# An antibody Fv against a DUF951 domain-containing protein

A loop lysine stands out in this site on the target, a DUF951 domain-containing protein: in the starting design, both antibody chains converged on it. Beside it lie a proline- and cysteine-rich patch and a basic helix.

Target sequence: MPMNLFVGDRVTLKKPHPCGSKQFTILRTGADFRIKCDGCGHEVWIPRPNLEKRIRQVTPGPNAPTQQPSQEESS

Starting design: VH: QVQLVQSGAEVKKPGSSVKVSCKASGYVFRFLTFSWVRQAPGQGLEWIGGIFLGNIYTNYNAKFQGRVTITVDKSTTTAYMELSSLRSEDTAVYFCARIADLALDYVLDVWGQGTTVTVSS VL: DIQMTQSPSSLSASVGDRVTITCKASQSIDDELAWYQQKPGKAPKFLIYAASILQSGVPDRFSGSGSGTDFTLTISSLQPEDFATYFCQQDYSDPLTFGQGTKLEIK

Predicted starting complex, target first:
Amino acid sequence: MPMNLFVGDRVTLKKPHPCGSKQFTILRTGADFRIKCDGCGHEVWIPRPNLEKRIRQVTPGPNAPTQQPSQEESS
Amino acid sequence: QVQLVQSGAEVKKPGSSVKVSCKASGYVFRFLTFSWVRQAPGQGLEWIGGIFLGNIYTNYNAKFQGRVTITVDKSTTTAYMELSSLRSEDTAVYFCARIADLALDYVLDVWGQGTTVTVSS
Amino acid sequence: DIQMTQSPSSLSASVGDRVTITCKASQSIDDELAWYQQKPGKAPKFLIYAASILQSGVPDRFSGSGSGTDFTLTISSLQPEDFATYFCQQDYSDPLTFGQGTKLEIK
């Protein structure tokens, strides 16, 4: 099943970019993704299945299913 | 369009060091990654390590850690691989190559011509 | 380290033959496998990445398949210029590792 990934999300991948960073920011979504390496700024295109199998963690960005404007969690 | 040209053949004694150069020409990209691979006579290929031009990040095969140093001169777009404490089993052709700018794949799409290093007494 | 084992180590075939070379990984590498061709005295030439995707300019008689641990390179109609040694390479994890090679000789 496709993961719920949104523009602006940060992903931690299993395999680092050649700059050493494992952190990437999603710039475009769809059947192919455009992602940016957070360590060096290089942008790459990657098919959705290839990206999803490499993801270890997702940090939601501003376009993910959003928190309320107050930015508080009920707990 | 990118071309990699390596330094010439070397003959070395055991215990010494060798430094091989690899100059990139053509369109130089700030995201170029140099990789080093060697091939002993009649043998397969062995990855040594690489260096990312953008932030001068190095990554080494643990087998060579402690004996290899990979550097780059950004002004000439030239990578260097120095291997120390040479032994006869280090006799090989040493290739530099570029990691292709493909989606998170570490594949080598442009190769230098190779540098023969011979270690003998 | 992930070990890559190729078979056969060598083979002879005639022009026009279909040739299949295999590569087996010591653990699953998903589809993260590349194929290279190397002619004597030359640097390797990149052919295929992601197990099955041909690099631009590679003749369509070359194809790759497989996932997990078992992979194949197929040349559907062997040409005289295809005699070479073929290597697989995994890029699933560091260190990058290569198969031992398969020498293809043309009768």
């Amino acid at each position: 099943m496709p993961m719920n990934l949104f523009v602006g999300d940060r992903v931690t991948l299993k395999k680092p970019h050649p700059c050493g960073s494992k952190q990437f920011t999603i710039l475009r979504t769809g059947a192919d993704f455009r992602i940016k390496c957070d360590g060096c700024g290089h942008e790459v295109w990657i098919p959705r299945p290839n990206l999803e199998k490499r993801i270890r963690q997702v940090t939601p960005g501003p376009n993910a299913p959003t928190q309320q404007p107050s930015q508080e969690e009920s707990s | 369009q990118v071309q990699l040209v390596q330094s010439g053949a070397e003959v070395k004694k055991p215990g010494s060091s060798v430094k091989v150069s690899c100059k990139a020409s053509g369109y130089v990209f700030r995201f170029l990654t140099f990789s080093w691979v060697r091939q002993a006579p009649g043998q397969g290929l062995e990855w040594i390590g690489g260096i990312f031009l953008g932030n001068i990040y190095t990554n080494y095969n643990a087998k060579f850690q402690g004996r290899v140093t990979i550097t780059v001169d950004k002004s000439t777009t030239t990578a260097y691989m120095e291997l120390s404490s040479l032994r006869s089993e280090d006799t090989a052709v040493y290739f530099c190559a570029r990691i292709a700018d493909l989606a998170l794949d570490y594949v080598l799409d442009v190769w230098g011509q190779g540098t023969t290093v011979t270690v003998s007494s | 380290d992930i070990q890559m084992t190729q078979s056969p180590s060598s083979l002879s075939a005639s022009v026009g033959d279909r040739v299949t070379i295999t590569c087996k990984a010591s653990q699953s590498i998903d589809d993260e496998l590349a194929w290279y061709q190397q002619k004597p005295g030359k640097a390797p030439k990149f052919l295929i990445y992601a197990a099955s995707i041909l690099q631009s300019g590679v003749p369509d008689r070359f194809s790759g398949s497989g996932s997990g641990t078992d992979f194949t390179l197929t040349i559907s109609s062997l040409q005289p210029e295809d005699f070479a040694t073929y290597f697989c390479q995994q890029d699933y994890s560091d260190p990058l590792t290569f198969g031992q090679g398969t020498k293809l000789e043309i009768k």

All structures and outcomes described here were predicted by a model, and none was measured in an experiment. Residues are numbered sequentially along each chain, not by an antibody scheme. Each candidate was built on, and compared with, the best design so far, called the reference.

## Heavy-chain contacts around the target's cysteines

Heavy-chain Phe31Trp with Asn55Asp ranked worse than the starting design. Phe31 had rested on target Cys40, Gly41 and His42, while Asn55 hydrogen-bonded to the backbone of target Cys19. The candidate could not be placed reliably, so its contacts are unknown. Extra bulk or the loss of an amide donor may have been responsible.

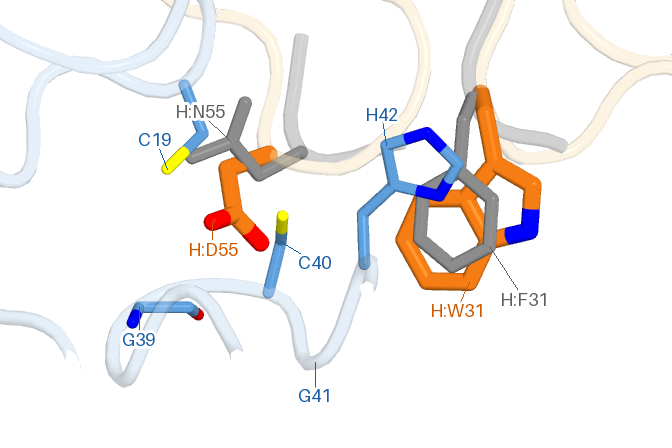
Heavy-chain Phe31Trp and Asn55Asp are laid onto the reference pose near target Cys19, Cys40 and His42, with old side chains gray, new ones orange and target residues blue. Throughout, dashed lines are the polar contacts of just the one model drawn; some don't hold up in repeat predictions, and the text doesn't count them.

Heavy-chain Asp101Gly left predicted affinity about the same. Glycine gave up the hydrogen bond and packing with target His42, and heavy-chain Phe31 lost touch with target Gly41, suggesting that these contacts contributed little on balance.

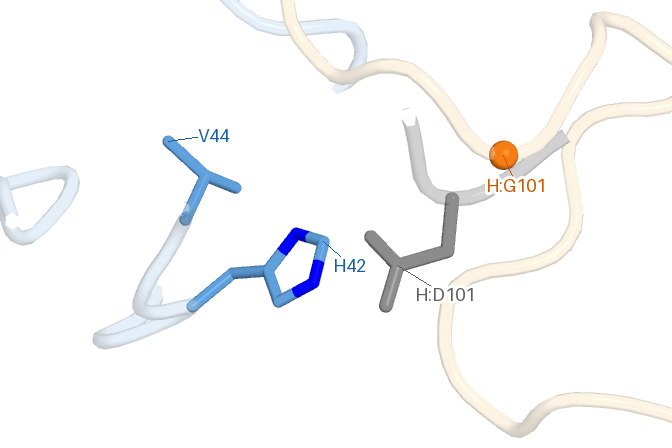
Heavy-chain Asp101Gly is shown beside target His42 and Val44.

Together, heavy-chain Phe52Tyr and Asn55Trp were predicted to diminish binding. Phe52 had nestled against target His17, Pro18, Cys19 and Cys40, next to the backbone bond made by Asn55. Both replacements are larger and may have crowded the patch, but no dependable pose emerged to show it.

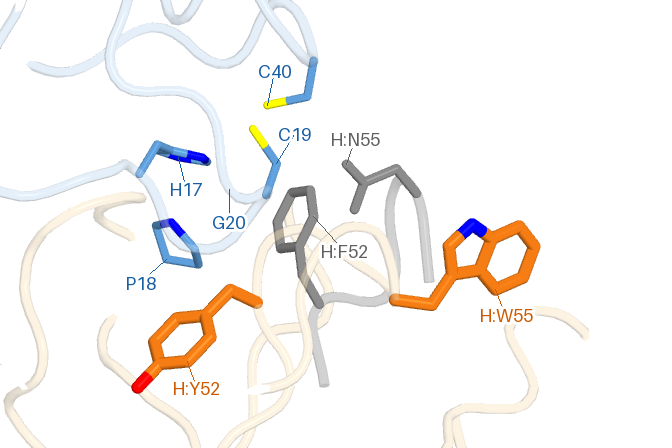
Heavy-chain Phe52Tyr and Asn55Trp are overlaid on the reference pose near target His17 to Gly20 and Cys40.

With heavy-chain Tyr57Thr, the ranking hardly moved. The ring had covered target Cys19 and Gly20, whereas the short threonine only grazed Pro18 and Cys19. That cover appeared dispensable.

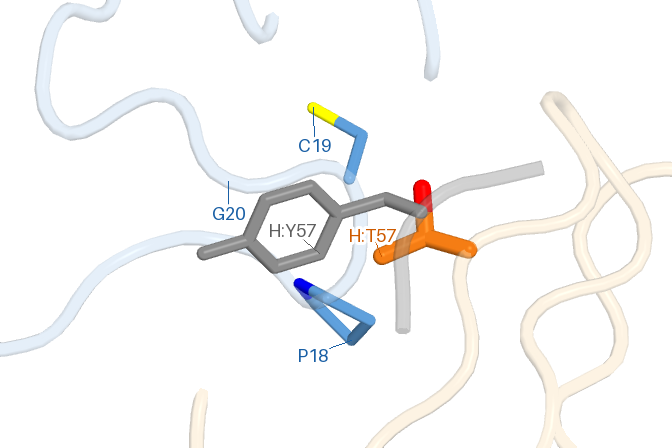
Heavy-chain Tyr57Thr appears with target Pro18, Cys19 and Gly20.

## The lysine loop and nearby nonpolar surface

Light-chain Asp91Trp ranked level with the reference. It kept a backbone hydrogen bond to target Lys15 and replaced the salt bridge with packing on the same residue. Lysine has a long hydrocarbon stem as well as a charged tip, so one interaction may have offset the other.

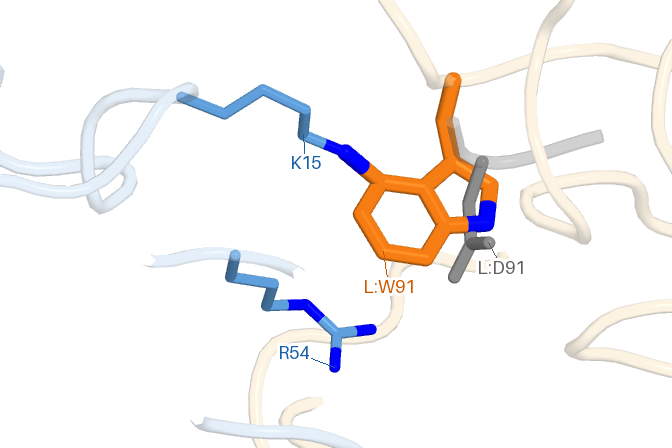
Light-chain Asp91Trp is drawn with target Lys15 and Arg54.

Combining heavy-chain Thr33Ile and Ala103Met was expected neither to help nor to hurt. Isoleucine stayed on target Pro18, and methionine settled against target Trp45 and Pro47, which alanine had scarcely reached. Losses elsewhere may have cancelled that gain: heavy-chain Phe52 left target His17 and Pro18, and heavy-chain Asn55 stopped packing against Cys19.

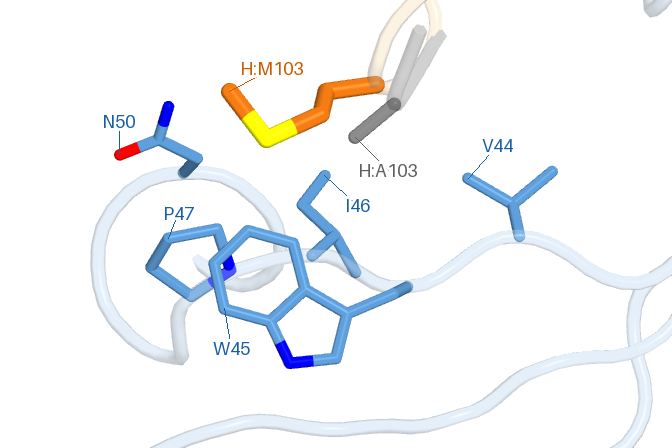
Heavy-chain Ala103Met is shown near target Trp45, Ile46 and Pro47.

## The basic helix

Predicted affinity held steady with light-chain Asp31Phe. A salt bridge to target Lys53 gave way to ring packing across Asn50, Lys53 and Arg54, apparently an even exchange.

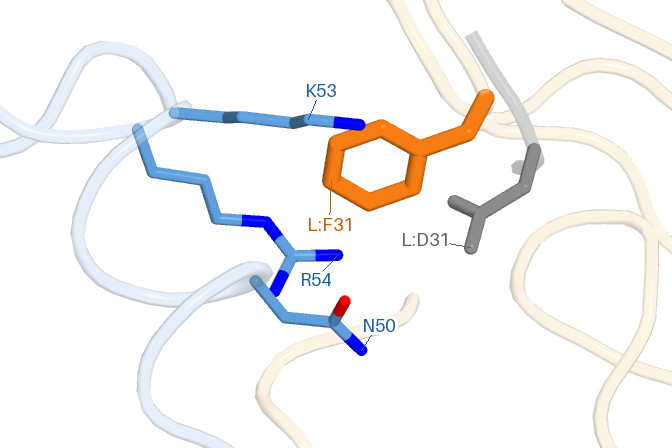
Light-chain Asp31Phe appears beside target Asn50, Lys53 and Arg54.

Light-chain Asp30Gly made no appreciable difference to the ranking. This was consistent with neither residue holding a stable contact with the target.

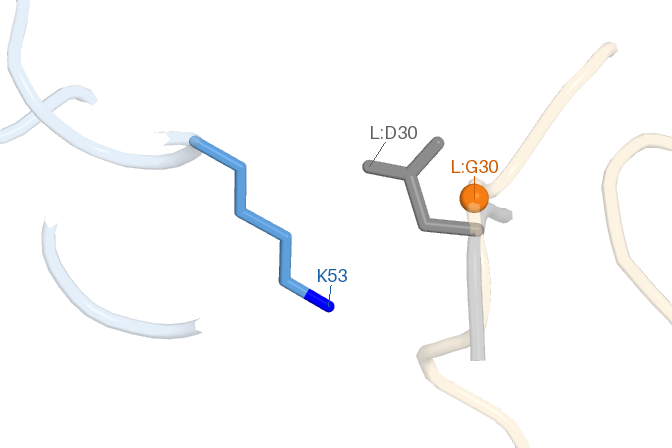
Light-chain Asp30Gly is shown with target Lys53.

The light-chain Asp31Asn candidate ranked about the same as the reference. Its neutral amide hydrogen-bonded to target Lys53 in place of the salt bridge, while heavy-chain Leu104 lost contact with target Ile46. As with phenylalanine, the result suggested that this position did not need a charge.

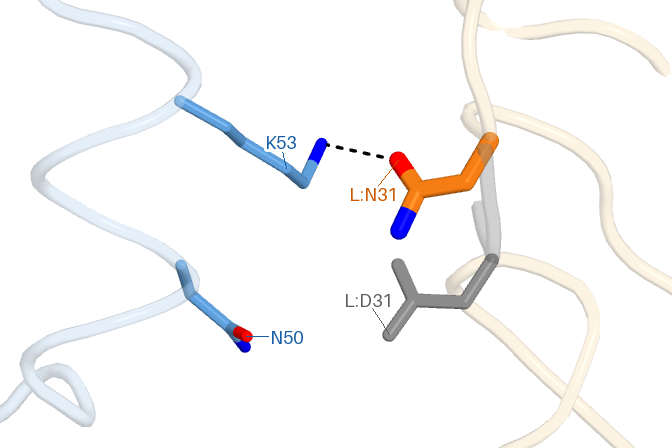
Light-chain Asp31Asn is drawn near target Asn50 and Lys53.

Heavy-chain Asp105Tyr was predicted to boost binding, and this candidate replaced the starting design as the reference. Aspartate had formed a salt bridge with target Arg54; tyrosine instead lay against target Asn50 and hydrogen-bonded to it. The gain came although heavy-chain Phe31 and Leu104 lost their contacts with target Gly41 and Ile46, respectively. A ring with a polar tip may suit this helix because it covers surface while costing less to remove from water than a carboxylate.

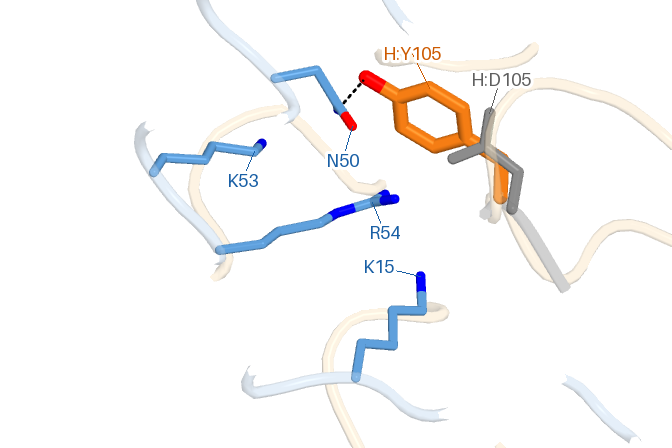
Heavy-chain Asp105Tyr is shown among target Lys15, Asn50, Lys53 and Arg54.

When heavy-chain Asn55Tyr was paired with Tyr105Glu, predicted affinity decreased sharply. The changes removed the amide bonded to target Cys19 and the ring on target Asn50. The resulting pose was too uncertain to interpret, and the blame could not be divided between them.

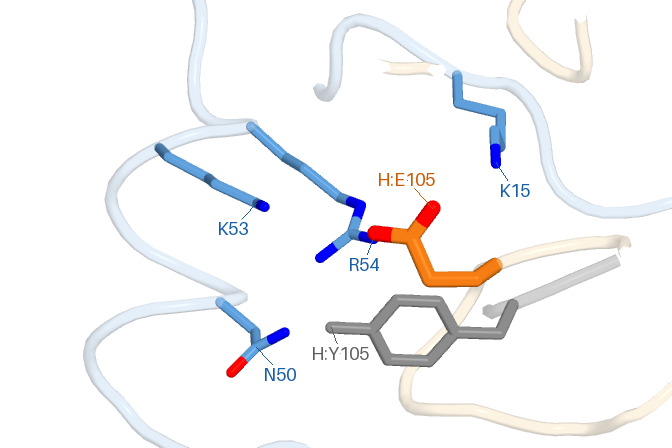
Heavy-chain Tyr105Glu appears with target Lys15, Asn50, Lys53 and Arg54.

## The heavy-chain loops across the site

The modelled interface improved with heavy-chain Phe29Thr, which was carried forward. Phenylalanine had touched target His42, and threonine made no lasting contact of its own. However, heavy-chain Arg30 gained a hydrogen bond to the backbone of target Cys40, and heavy-chain Phe31 regained target Gly41. The smaller residue probably allowed CDR-H1 to settle in a way that favored its neighbors.

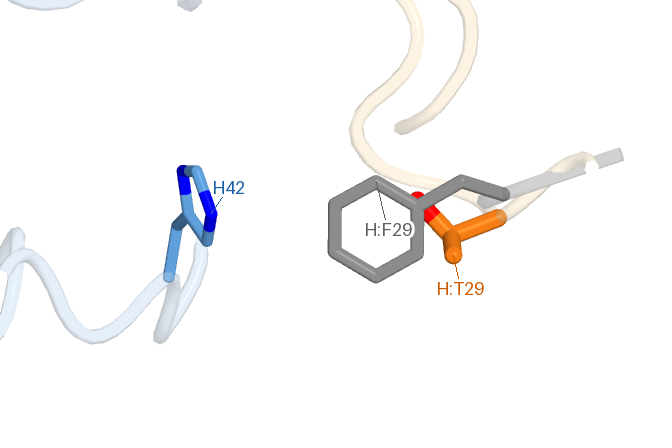
Heavy-chain Phe29Thr is shown with target His42.

Heavy-chain Arg30Phe with Phe52Leu ranked far worse. Phe30 lost the bond to target Cys40 and found no steady substitute. Leu52 still reached target Cys19 and Cys40 but no longer His17 or Pro18, and heavy-chain Asn55 came away from Cys19. Contacts thus eroded in both CDR-H1 and CDR-H2, and either change could have contributed.

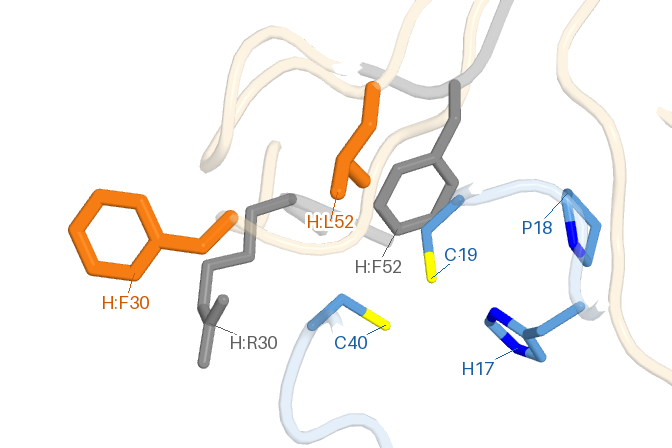
Heavy-chain Arg30Phe and Phe52Leu are drawn with target His17, Pro18, Cys19 and Cys40.

The combination of heavy-chain Leu104Ile and Tyr105Gln was expected to hurt binding. Isoleucine kept the backbone bond to target Lys15 and the contact with Phe24, but exchanged Val44 for Leu13 and merely packed against Arg54 instead of bonding to it. In this reference, Tyr105 had hydrogen-bonded to target Asn50 and Lys53 and leaned on Asn50 and Arg54; glutamine only brushed Lys15 and Arg54. Lost helix contact was a plausible cause, though it was not isolated.

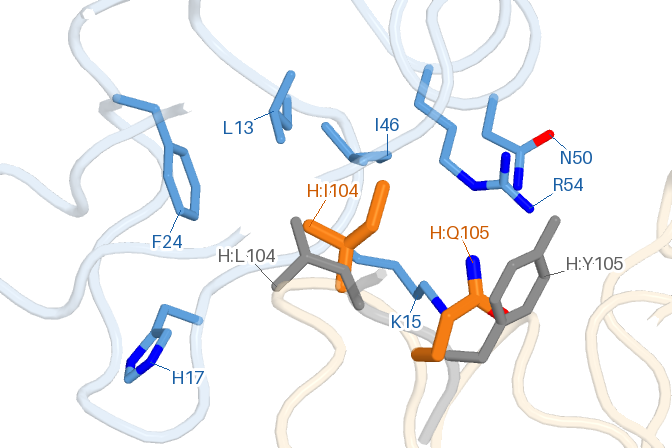
Heavy-chain Leu104Ile and Tyr105Gln appear among target Leu13, Lys15, Phe24, Asn50 and Arg54.

On its own, heavy-chain Phe52Asp made the modelled interface deteriorate severely. Where the ring had spanned target His17, Pro18, Cys19 and Cys40, aspartate retained only Cys19. A new hydrogen bond from heavy-chain Asp101 to target His17 did not compensate. A short, charged side chain seemed a poor match for this largely nonpolar patch.

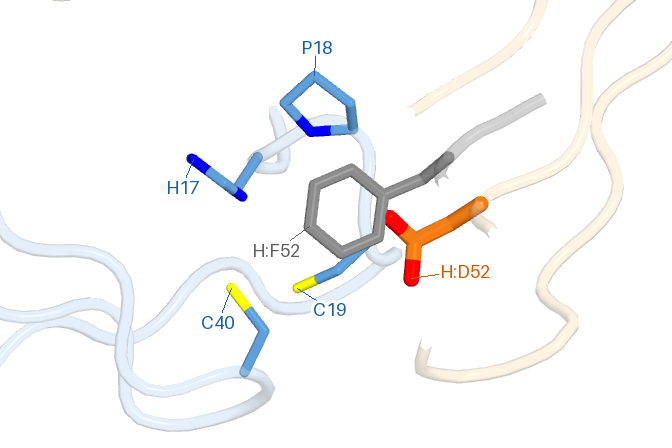
Heavy-chain Phe52Asp is shown beside target His17, Pro18, Cys19 and Cys40.

## Along the target loop from Lys14 to Gly20

Heavy-chain Tyr57Lys with light-chain Tyr92Asp left predicted binding essentially unchanged, and neither was kept. The lysine preserved packing against target Cys19 and Gly20. The aspartate formed a salt bridge with target Lys14, which tyrosine had only skimmed, but salt bridges often yield little when water competes for the charges.

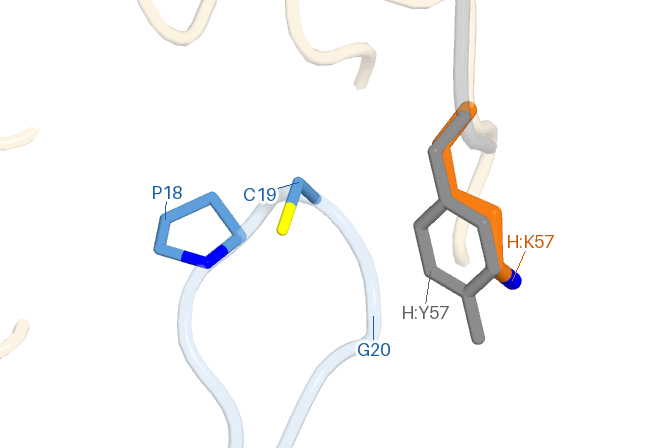
Heavy-chain Tyr57Lys is drawn near target Pro18, Cys19 and Gly20.

With light-chain Asp91Thr and Asp94Trp, predicted affinity increased, and both were retained. Thr91 gave up the salt bridge to target Lys15 but kept the backbone bond. Whereas Asp94 had made no stable contact, Trp94 lay across target Lys15, Pro16 and Pro18 and hydrogen-bonded to the Pro16 backbone. Heavy-chain Tyr106 also gained target His17, while heavy-chain Leu104 lost target Val44. Tryptophan's broad ring packs well against proline, which offers a likely explanation, but neither change was tested alone.

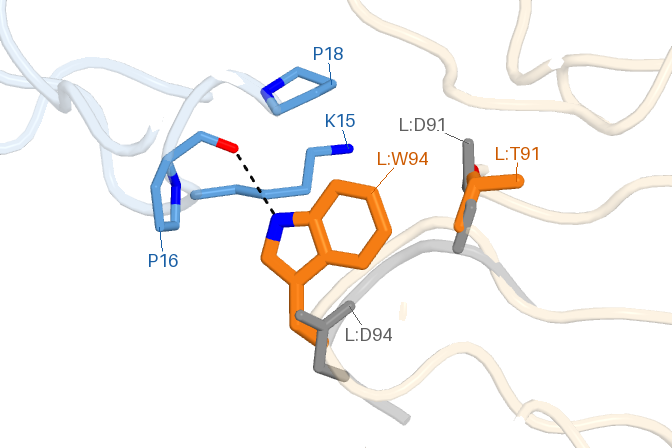
Light-chain Asp91Thr and Asp94Trp appear with target Lys15, Pro16 and Pro18.

## The interface as a whole

The best design combined heavy-chain Phe29Thr and Asp105Tyr with light-chain Asp91Thr and Asp94Trp. It ranked far better than the start, and its interface was predicted with confidence.

Final design: VH: QVQLVQSGAEVKKPGSSVKVSCKASGYVTRFLTFSWVRQAPGQGLEWIGGIFLGNIYTNYNAKFQGRVTITVDKSTTTAYMELSSLRSEDTAVYFCARIADLALYYVLDVWGQGTTVTVSS VL: DIQMTQSPSSLSASVGDRVTITCKASQSIDDELAWYQQKPGKAPKFLIYAASILQSGVPDRFSGSGSGTDFTLTISSLQPEDFATYFCQQTYSWPLTFGQGTKLEIK

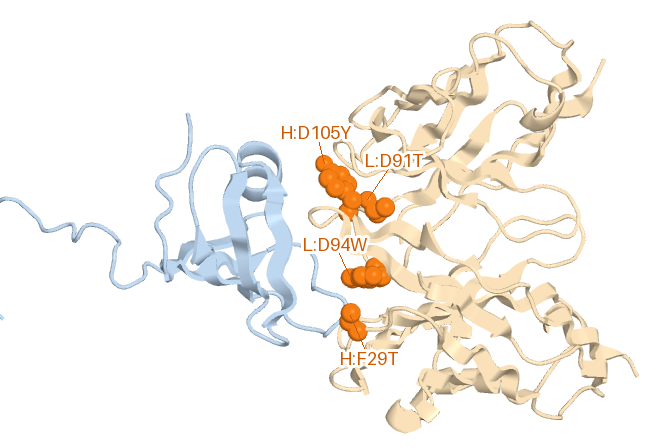
The final complex is shown with the target pale blue, the binder pale orange and the side chains that differ from the start as orange spheres.

The predictions favored aromatic side chains at the main contacts: heavy-chain Phe52 on the proline and cysteine patch, heavy-chain Tyr105 on the basic helix, and light-chain Trp94, together with Thr91, along the Lys15 loop. They also favored the smaller threonine over phenylalanine at heavy-chain position 29, with neighboring Arg30 and Phe31 engaging target Cys40 to His42. Heavy-chain Leu104 supplied nonpolar contact with target Phe24, Ile35 and Ile46. Heavy-chain Tyr106 and light-chain Glu32 also held target Lys15, although neither was varied.

Charge matching mattered less than the basic surface might suggest, since the salt bridges from light-chain positions 31 and 91 and heavy-chain position 105 were replaceable. Heavy-chain positions 57 and 101 were tolerant too. The predictions argued most clearly against an acid at heavy-chain position 52. They also favored keeping heavy-chain Asn55 and Tyr105: every candidate that replaced either ranked worse, though always with another change present.